# An antibody Fv against the BRCT domain of Brevibacillus brevis DNA ligase

Target sequence: GADLPFSGKTIVLTGTLTQMSRQEAEEAIARLGGKVTGSVSKKTDLVIAGEKAGSKLEKAEKLGVAVMDEAGFLQVLESNA

Starting Fv, numbered sequentially along each chain: VH: EVQLVQSGAEVKKPGASVKVSCKASGYTFTDYYMHWVRQAPGQGLEWIGYIDPEDGSTTYRRKFQGRVTMTADTSTSTVYMELSSLRSEDTAVYYCARGVGEDNDYAFGYWGQGTLVTVSS VL: DVQVTQSPSSLSASVGDRVTITCRSSQSLSLNKGYNFLSWYLHKPGKAPQLLIYEASTLESGVPDRFSGSGSGTDFTLTISSLQPEDFATYYCQQSLLNPLTFGQGTKVEIK

All structures and binding effects here are computed predictions, and none is a laboratory measurement.

## CDR-L1 and the heavy-chain loops

The first candidate carries light-chain K33Y, which is predicted to leave the binder holding the target far less tightly. In the starting design, our baseline, Lys33 only grazes target Gly8, yet the variant has no reliable docked structure. So faint a contact does not explain the loss.

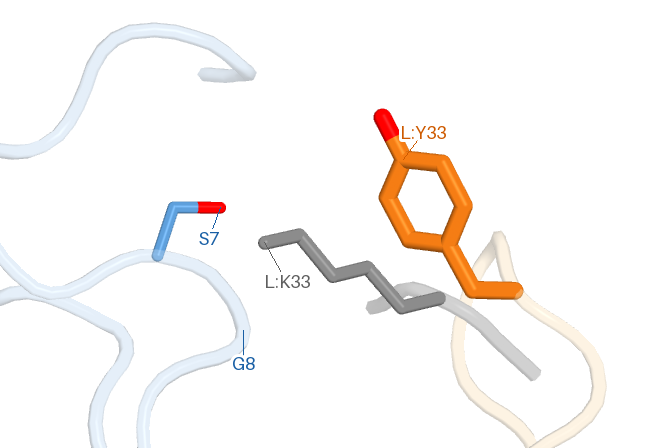
Light-chain K33Y overlaid on the baseline pose near target Ser7 and Gly8, with the old side chain gray, the new one orange and target residues blue. Dashes in these pictures mark polar contacts in a single prediction; the discussion ignores those that don't recur across predictions.

Next, compare heavy-chain E54D plus D103S with the baseline: modelled binding is much weaker. Glu54 forms a salt bridge with target Arg22 and hydrogen bonds with Thr14 and the Gly15 backbone. Heavy-chain Asp103 hydrogen-bonds to target Thr10, Thr37 and Thr44. Shorter side chains may not reach these partners, but the variant's placement is uncertain and the substitutions cannot be judged separately.

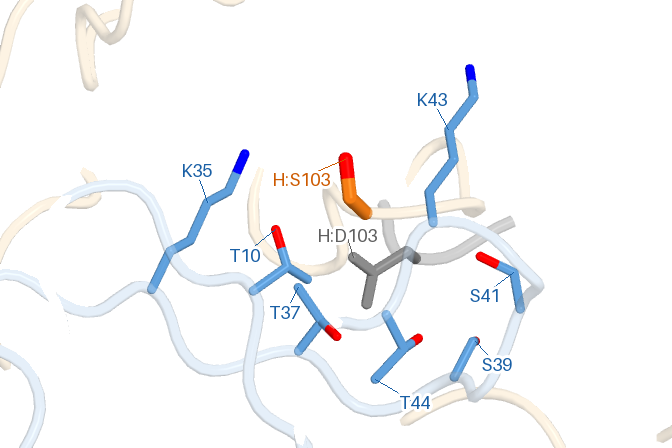
Heavy-chain D103S near target Thr10, Thr37 and Thr44.

Heavy-chain G101P with E102F makes the Fv bind worse in the prediction. Pro101 loses glycine's faint touch on target Ser39, while Phe102 rests against target Ser41 in place of a backbone hydrogen bond to Lys43. Neighbouring heavy-chain Asp103 trades target Thr10 for Ser41 and the Thr44 backbone, suggesting that the pair bends CDR-H3 unfavorably.

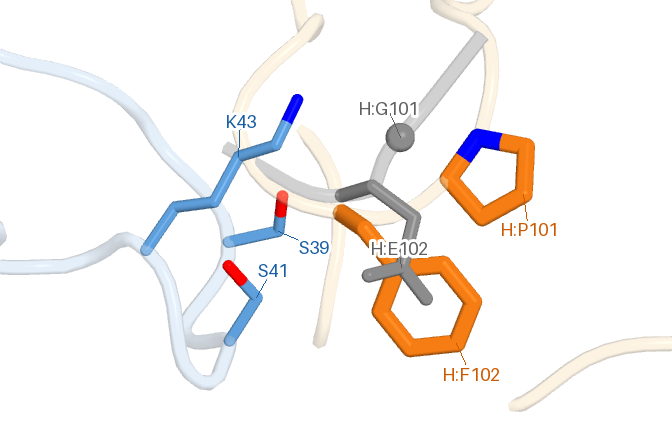
Heavy-chain G101P and E102F with target Ser39, Ser41 and Lys43.

The computed consequence of heavy-chain Y106V is greatly weakened binding. Tyr106 lies against target Lys35 and Thr37 and hydrogen-bonds to the Val36 backbone, whereas valine scarcely reaches Lys35. Other hydrogen bonds to target Thr10 and Thr37 also disappear, so the ring may brace its neighbours. A new salt bridge from heavy-chain Glu102 to target Lys59 does not compensate.

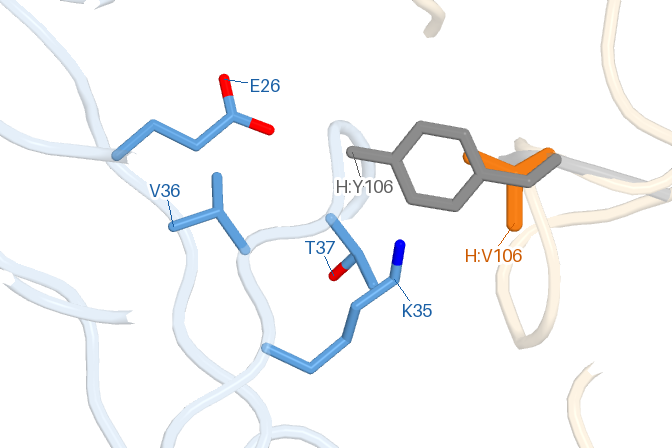
Heavy-chain Y106V beside target Lys35, Val36 and Thr37.

The light-chain N32G variant, set against the baseline, is a stronger predicted binder. Glycine gives up asparagine's hydrogen bond to target Ser7 and its contact with Gly8, but light-chain Leu31 now settles against target Lys35. Glycine's backbone freedom may let the loop fit better. N32G joins the baseline.

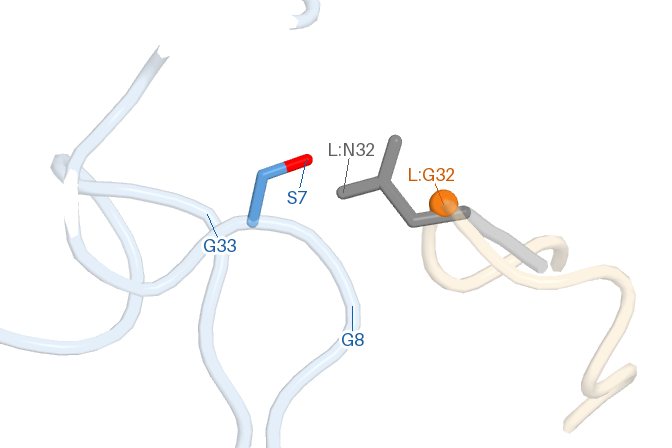
Light-chain N32G near target Ser7, Gly8 and Gly33.

Combining heavy-chain E54L with light-chain G32S is expected to loosen binding greatly. Leu54 touches target Lys56 but cannot replace glutamate's salt bridge to Arg22 or hydrogen bond to Thr14. Light-chain Ser32 merely brushes target Ser7 and Gly8, and light-chain Leu31 loses its new contact. Either substitution could be responsible.

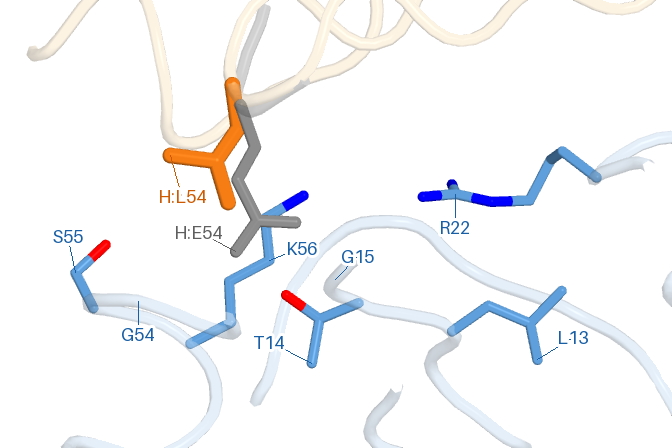
Heavy-chain E54L among target Thr14, Arg22 and Lys56.

## Around target Lys35 to Thr44, and across to Arg22

Now take heavy-chain D105N plus Y106K versus the baseline: predicted binding is far weaker. Asp105 hydrogen-bonds to the backbone of target Gly38 and Ser39 and to the Ser39 side chain. The pair removes that carboxylate and replaces the ring beside target Lys35 with a positive charge. Both are plausible costs, though no dependable complex emerges to show them.

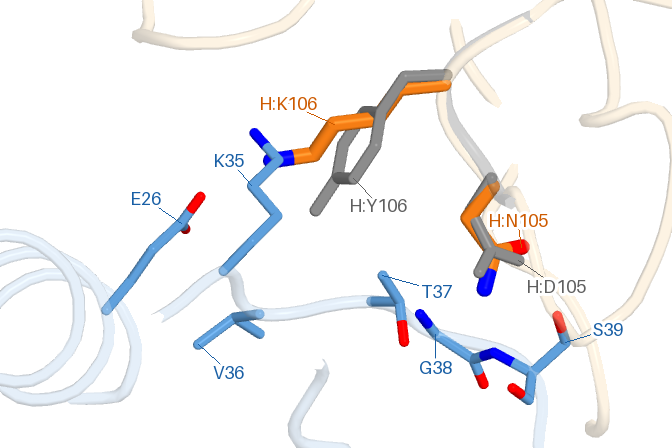
Heavy-chain D105N and Y106K overlaid on the baseline pose along target Lys35 to Ser39.

Heavy-chain D105Y alone makes the modelled Fv bind far worse, and it finds no convincing position on the target. A small carboxylate suits the backbone amides at target Gly38 and Ser39, and a bulky ring probably cannot reproduce that close fit.

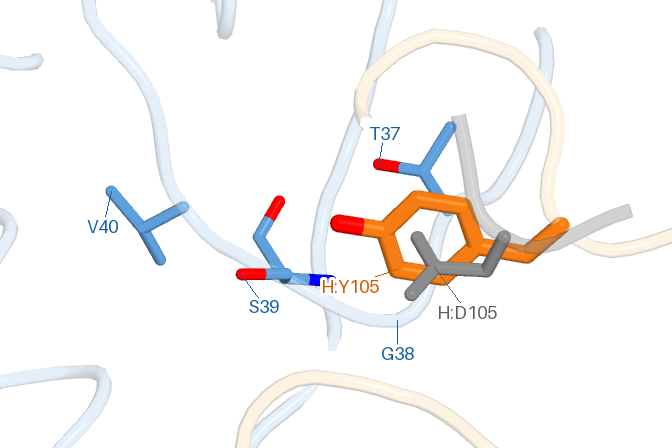
Heavy-chain D105Y beside target Thr37, Gly38 and Ser39.

For heavy-chain D103S with light-chain F37Y, the predicted result is roughly preserved binding, and the baseline stays. Ser103 lets go of target Thr10 and Thr37 but hydrogen-bonds to Ser39, Ser41 and Thr44. Light-chain Tyr37 leans on target Lys35 as phenylalanine does. This tolerance casts suspicion on heavy-chain E54D in the earlier pairing, although the backgrounds differ.

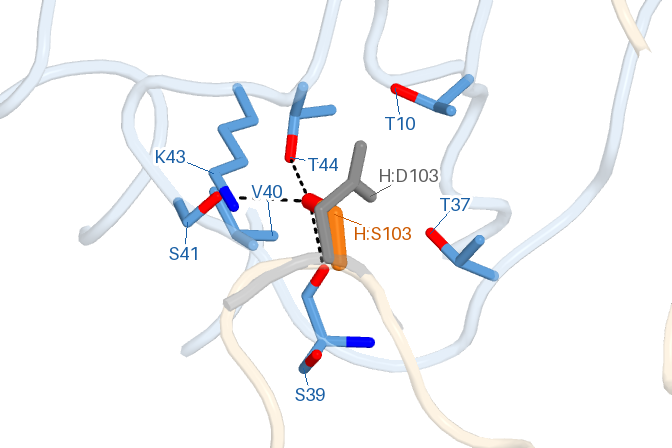
Heavy-chain D103S with target Ser39, Ser41 and Thr44.

Set against the baseline, heavy-chain D52S is computed to be a weaker binder. Asp52 forms salt bridges with target Arg22 and Lys56, while serine hardly reaches Arg22. A negative charge appears useful between these basic residues.

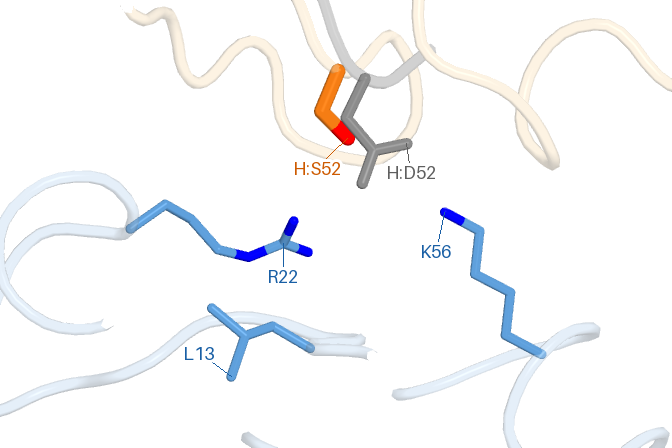
Heavy-chain D52S near target Arg22 and Lys56.

Light-chain F37R is predicted to leave the Fv bound less tightly. Phe37 rests against target Lys35, but arginine only skims Lys35 and Thr10, and heavy-chain Asp103 loses hydrogen bonds too. A ring probably suits lysine's hydrocarbon stem better than another positive side chain does.

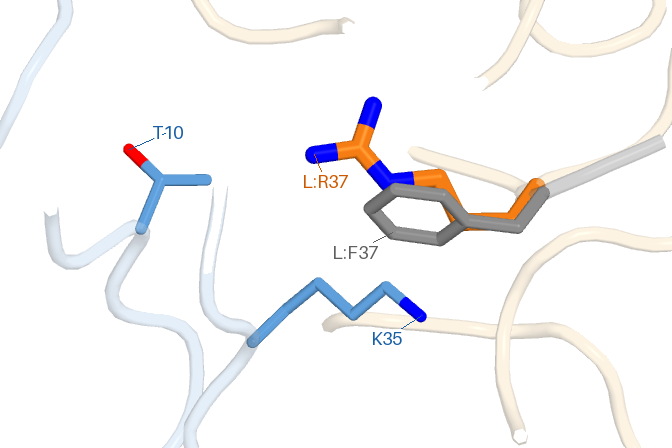
Light-chain F37R with target Thr10 and Lys35.

Compare heavy-chain D103Y plus D105L with the baseline: computed binding is much weaker, with no trustworthy pose. Both aspartates hydrogen-bond to a target surface of threonine, serine and exposed backbone. Large, less polar replacements probably match it poorly, though this candidate cannot apportion the loss.

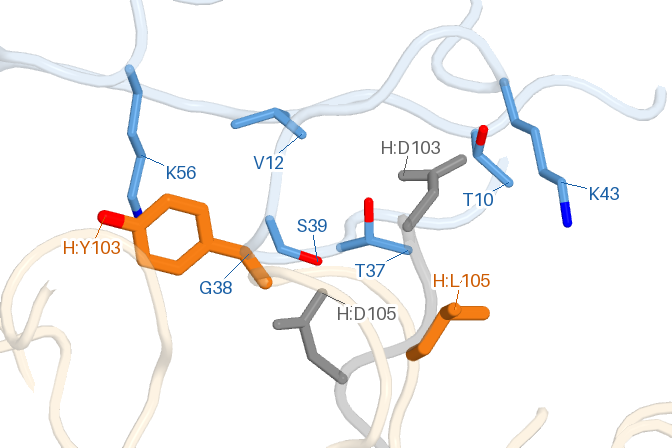
Heavy-chain D103Y and D105L overlaid on the baseline pose near target Thr10, Thr37, Gly38 and Ser39.

Heavy-chain D55R with S57P makes predicted binding far worse. In the baseline both positions hold target Arg22, Asp55 by a salt bridge and Ser57 by a hydrogen bond and packing. Neither replacement keeps a stable contact, the binder shifts, and heavy-chain Glu54 also loses its bridge to that arginine. Charge repulsion, proline's backbone constraint or both may be at work.

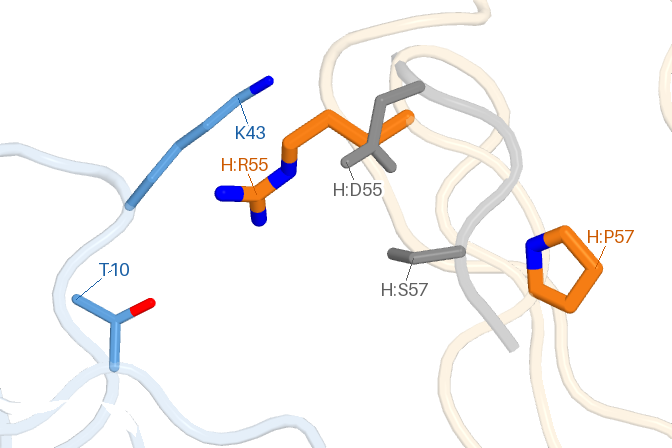
Heavy-chain D55R and S57P, with the baseline binder overlaid on the new pose and target Thr10 and Lys43 drawn.

The expected consequence of heavy-chain D103Y alone is sharply weakened binding. Tyrosine still lies against target Thr10 and Lys43 but makes none of aspartate's hydrogen bonds. Together with the serine candidate, this suggests that small size and hydrogen bonding matter more here than charge.

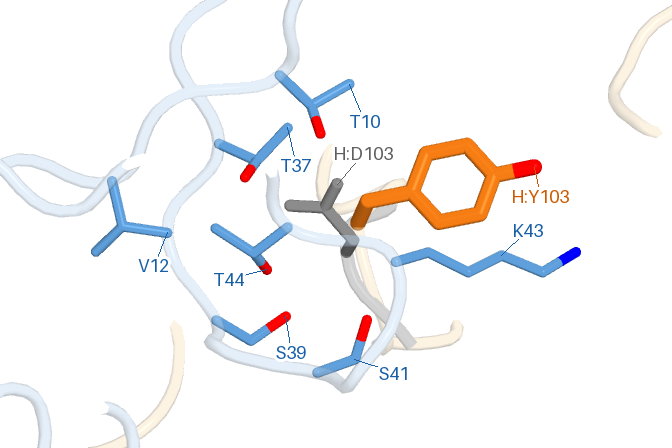
Heavy-chain D103Y among target Thr10, Thr37, Lys43 and Thr44.

## The CDR1 loops and neighbouring CDR-H3

The variant with heavy-chain Y33F and light-chain L31F is a stronger modelled binder than the baseline. Phe33 keeps its packing against target Thr37 and Gly38 but loses the hydrogen bond to the Thr37 backbone. Light-chain Phe31 extends leucine's contact with target Gly8 and Lys35 to Lys9, Thr10 and Gly34, and light-chain Lys33 gains a hydrogen bond to the backbone of target Lys43. The broader packing is a plausible cause, but neither substitution is tested alone. Both enter the baseline.

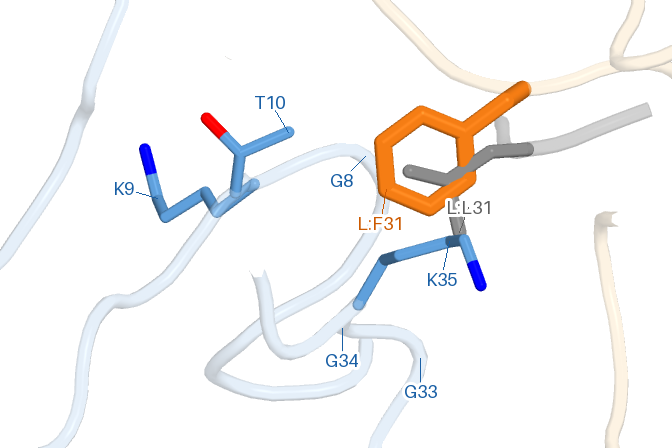
Light-chain L31F near target Gly8, Lys9, Thr10, Gly34 and Lys35.

Heavy-chain D105T is predicted to leave binding far looser, and the complex cannot be placed reliably. Threonine is small and polar, but also branched and uncharged, so it probably cannot reproduce aspartate's hydrogen bonds to target Gly38 and Ser39.

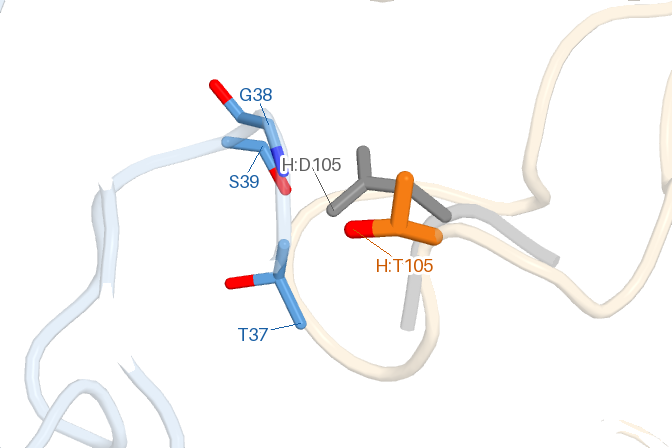
Heavy-chain D105T overlaid on the baseline pose at target Thr37, Gly38 and Ser39.

## CDR-H2 and the target helix bearing Gln23 and Glu26

Now weigh heavy-chain T59G against the baseline: modelled binding is much weaker. Thr59 touches target Gln23 and hydrogen-bonds to Glu26. Glycine does neither, and it ends up grazing target Ser7 in a shifted pose. Lost contacts and added flexibility may both unsettle CDR-H2.

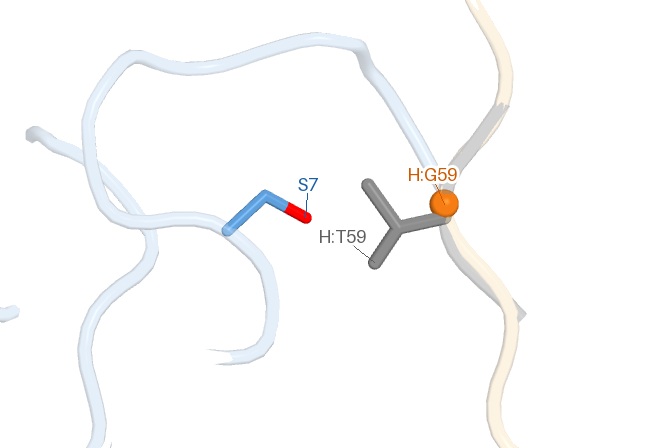
Heavy-chain T59G, with the baseline binder overlaid on the new pose and target Ser7 drawn.

Heavy-chain S57Y makes the Fv bind better in the prediction. Serine contacts only target Arg22, whereas tyrosine lies along Arg22, Gln23 and Glu26 and hydrogen-bonds to Glu26. Heavy-chain Glu54 moves its salt bridge from target Arg22 to Lys56, and heavy-chain Thr59 gives up its bond to target Glu26. Wider coverage of the helix seems to outweigh the lost bonds, and S57Y is kept.

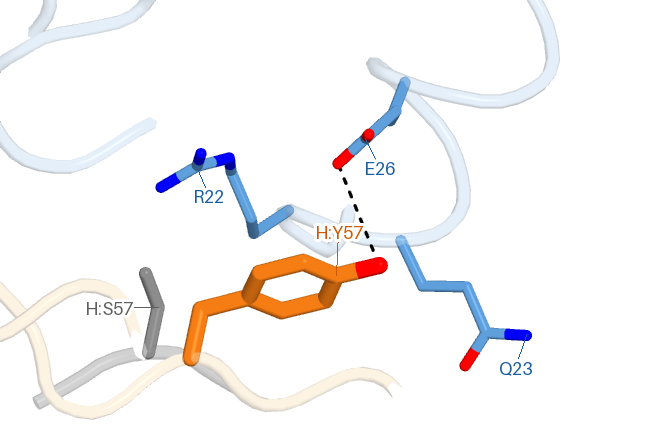
Heavy-chain S57Y with target Arg22, Gln23 and Glu26.

## The interface as a whole

The best design carries light-chain L31F and N32G with heavy-chain Y33F and S57Y, and it is predicted to bind far better than the starting Fv.

Final sequence: VH: EVQLVQSGAEVKKPGASVKVSCKASGYTFTDYFMHWVRQAPGQGLEWIGYIDPEDGYTTYRRKFQGRVTMTADTSTSTVYMELSSLRSEDTAVYYCARGVGEDNDYAFGYWGQGTLVTVSS VL: DVQVTQSPSSLSASVGDRVTITCRSSQSLSFGKGYNFLSWYLHKPGKAPQLLIYEASTLESGVPDRFSGSGSGTDFTLTISSLQPEDFATYYCQQSLLNPLTFGQGTKVEIK

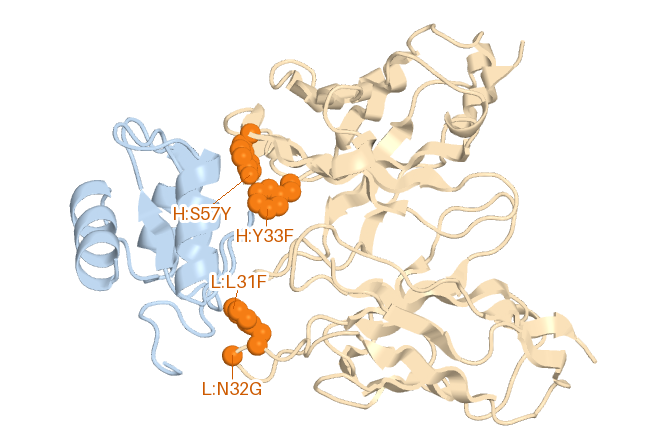
The final complex, with the target pale blue, the binder pale orange and side chains that differ from the start as orange spheres.

Along target Lys35 to Thr44, the predictions favor a closely fitted polar CDR-H3. That means aspartate at heavy-chain 105 for the exposed backbone, a small hydrogen-bonding residue at 103, and tyrosine at 106. Opposite target Arg22 and Lys56, they favor keeping the acidic cluster of heavy-chain Asp52, Glu54 and Asp55, although only Asp52 is tested alone.

Around these polar anchors, they favor aromatic packing: tyrosine at heavy-chain 57 on the helix, and a ring at light-chain 37 against target Lys35. Phenylalanines at light-chain 31 and heavy-chain 33 are favored as a pair. Glycine helps at light-chain 32, while heavy-chain Thr59 and light-chain Lys33 are best retained.

The predictions argue against bulky residues at heavy-chain 103 or 105, even threonine at 105, and removal of the ring at 106. They also discourage new positive charges facing target Lys35 or, less certainly, Arg22.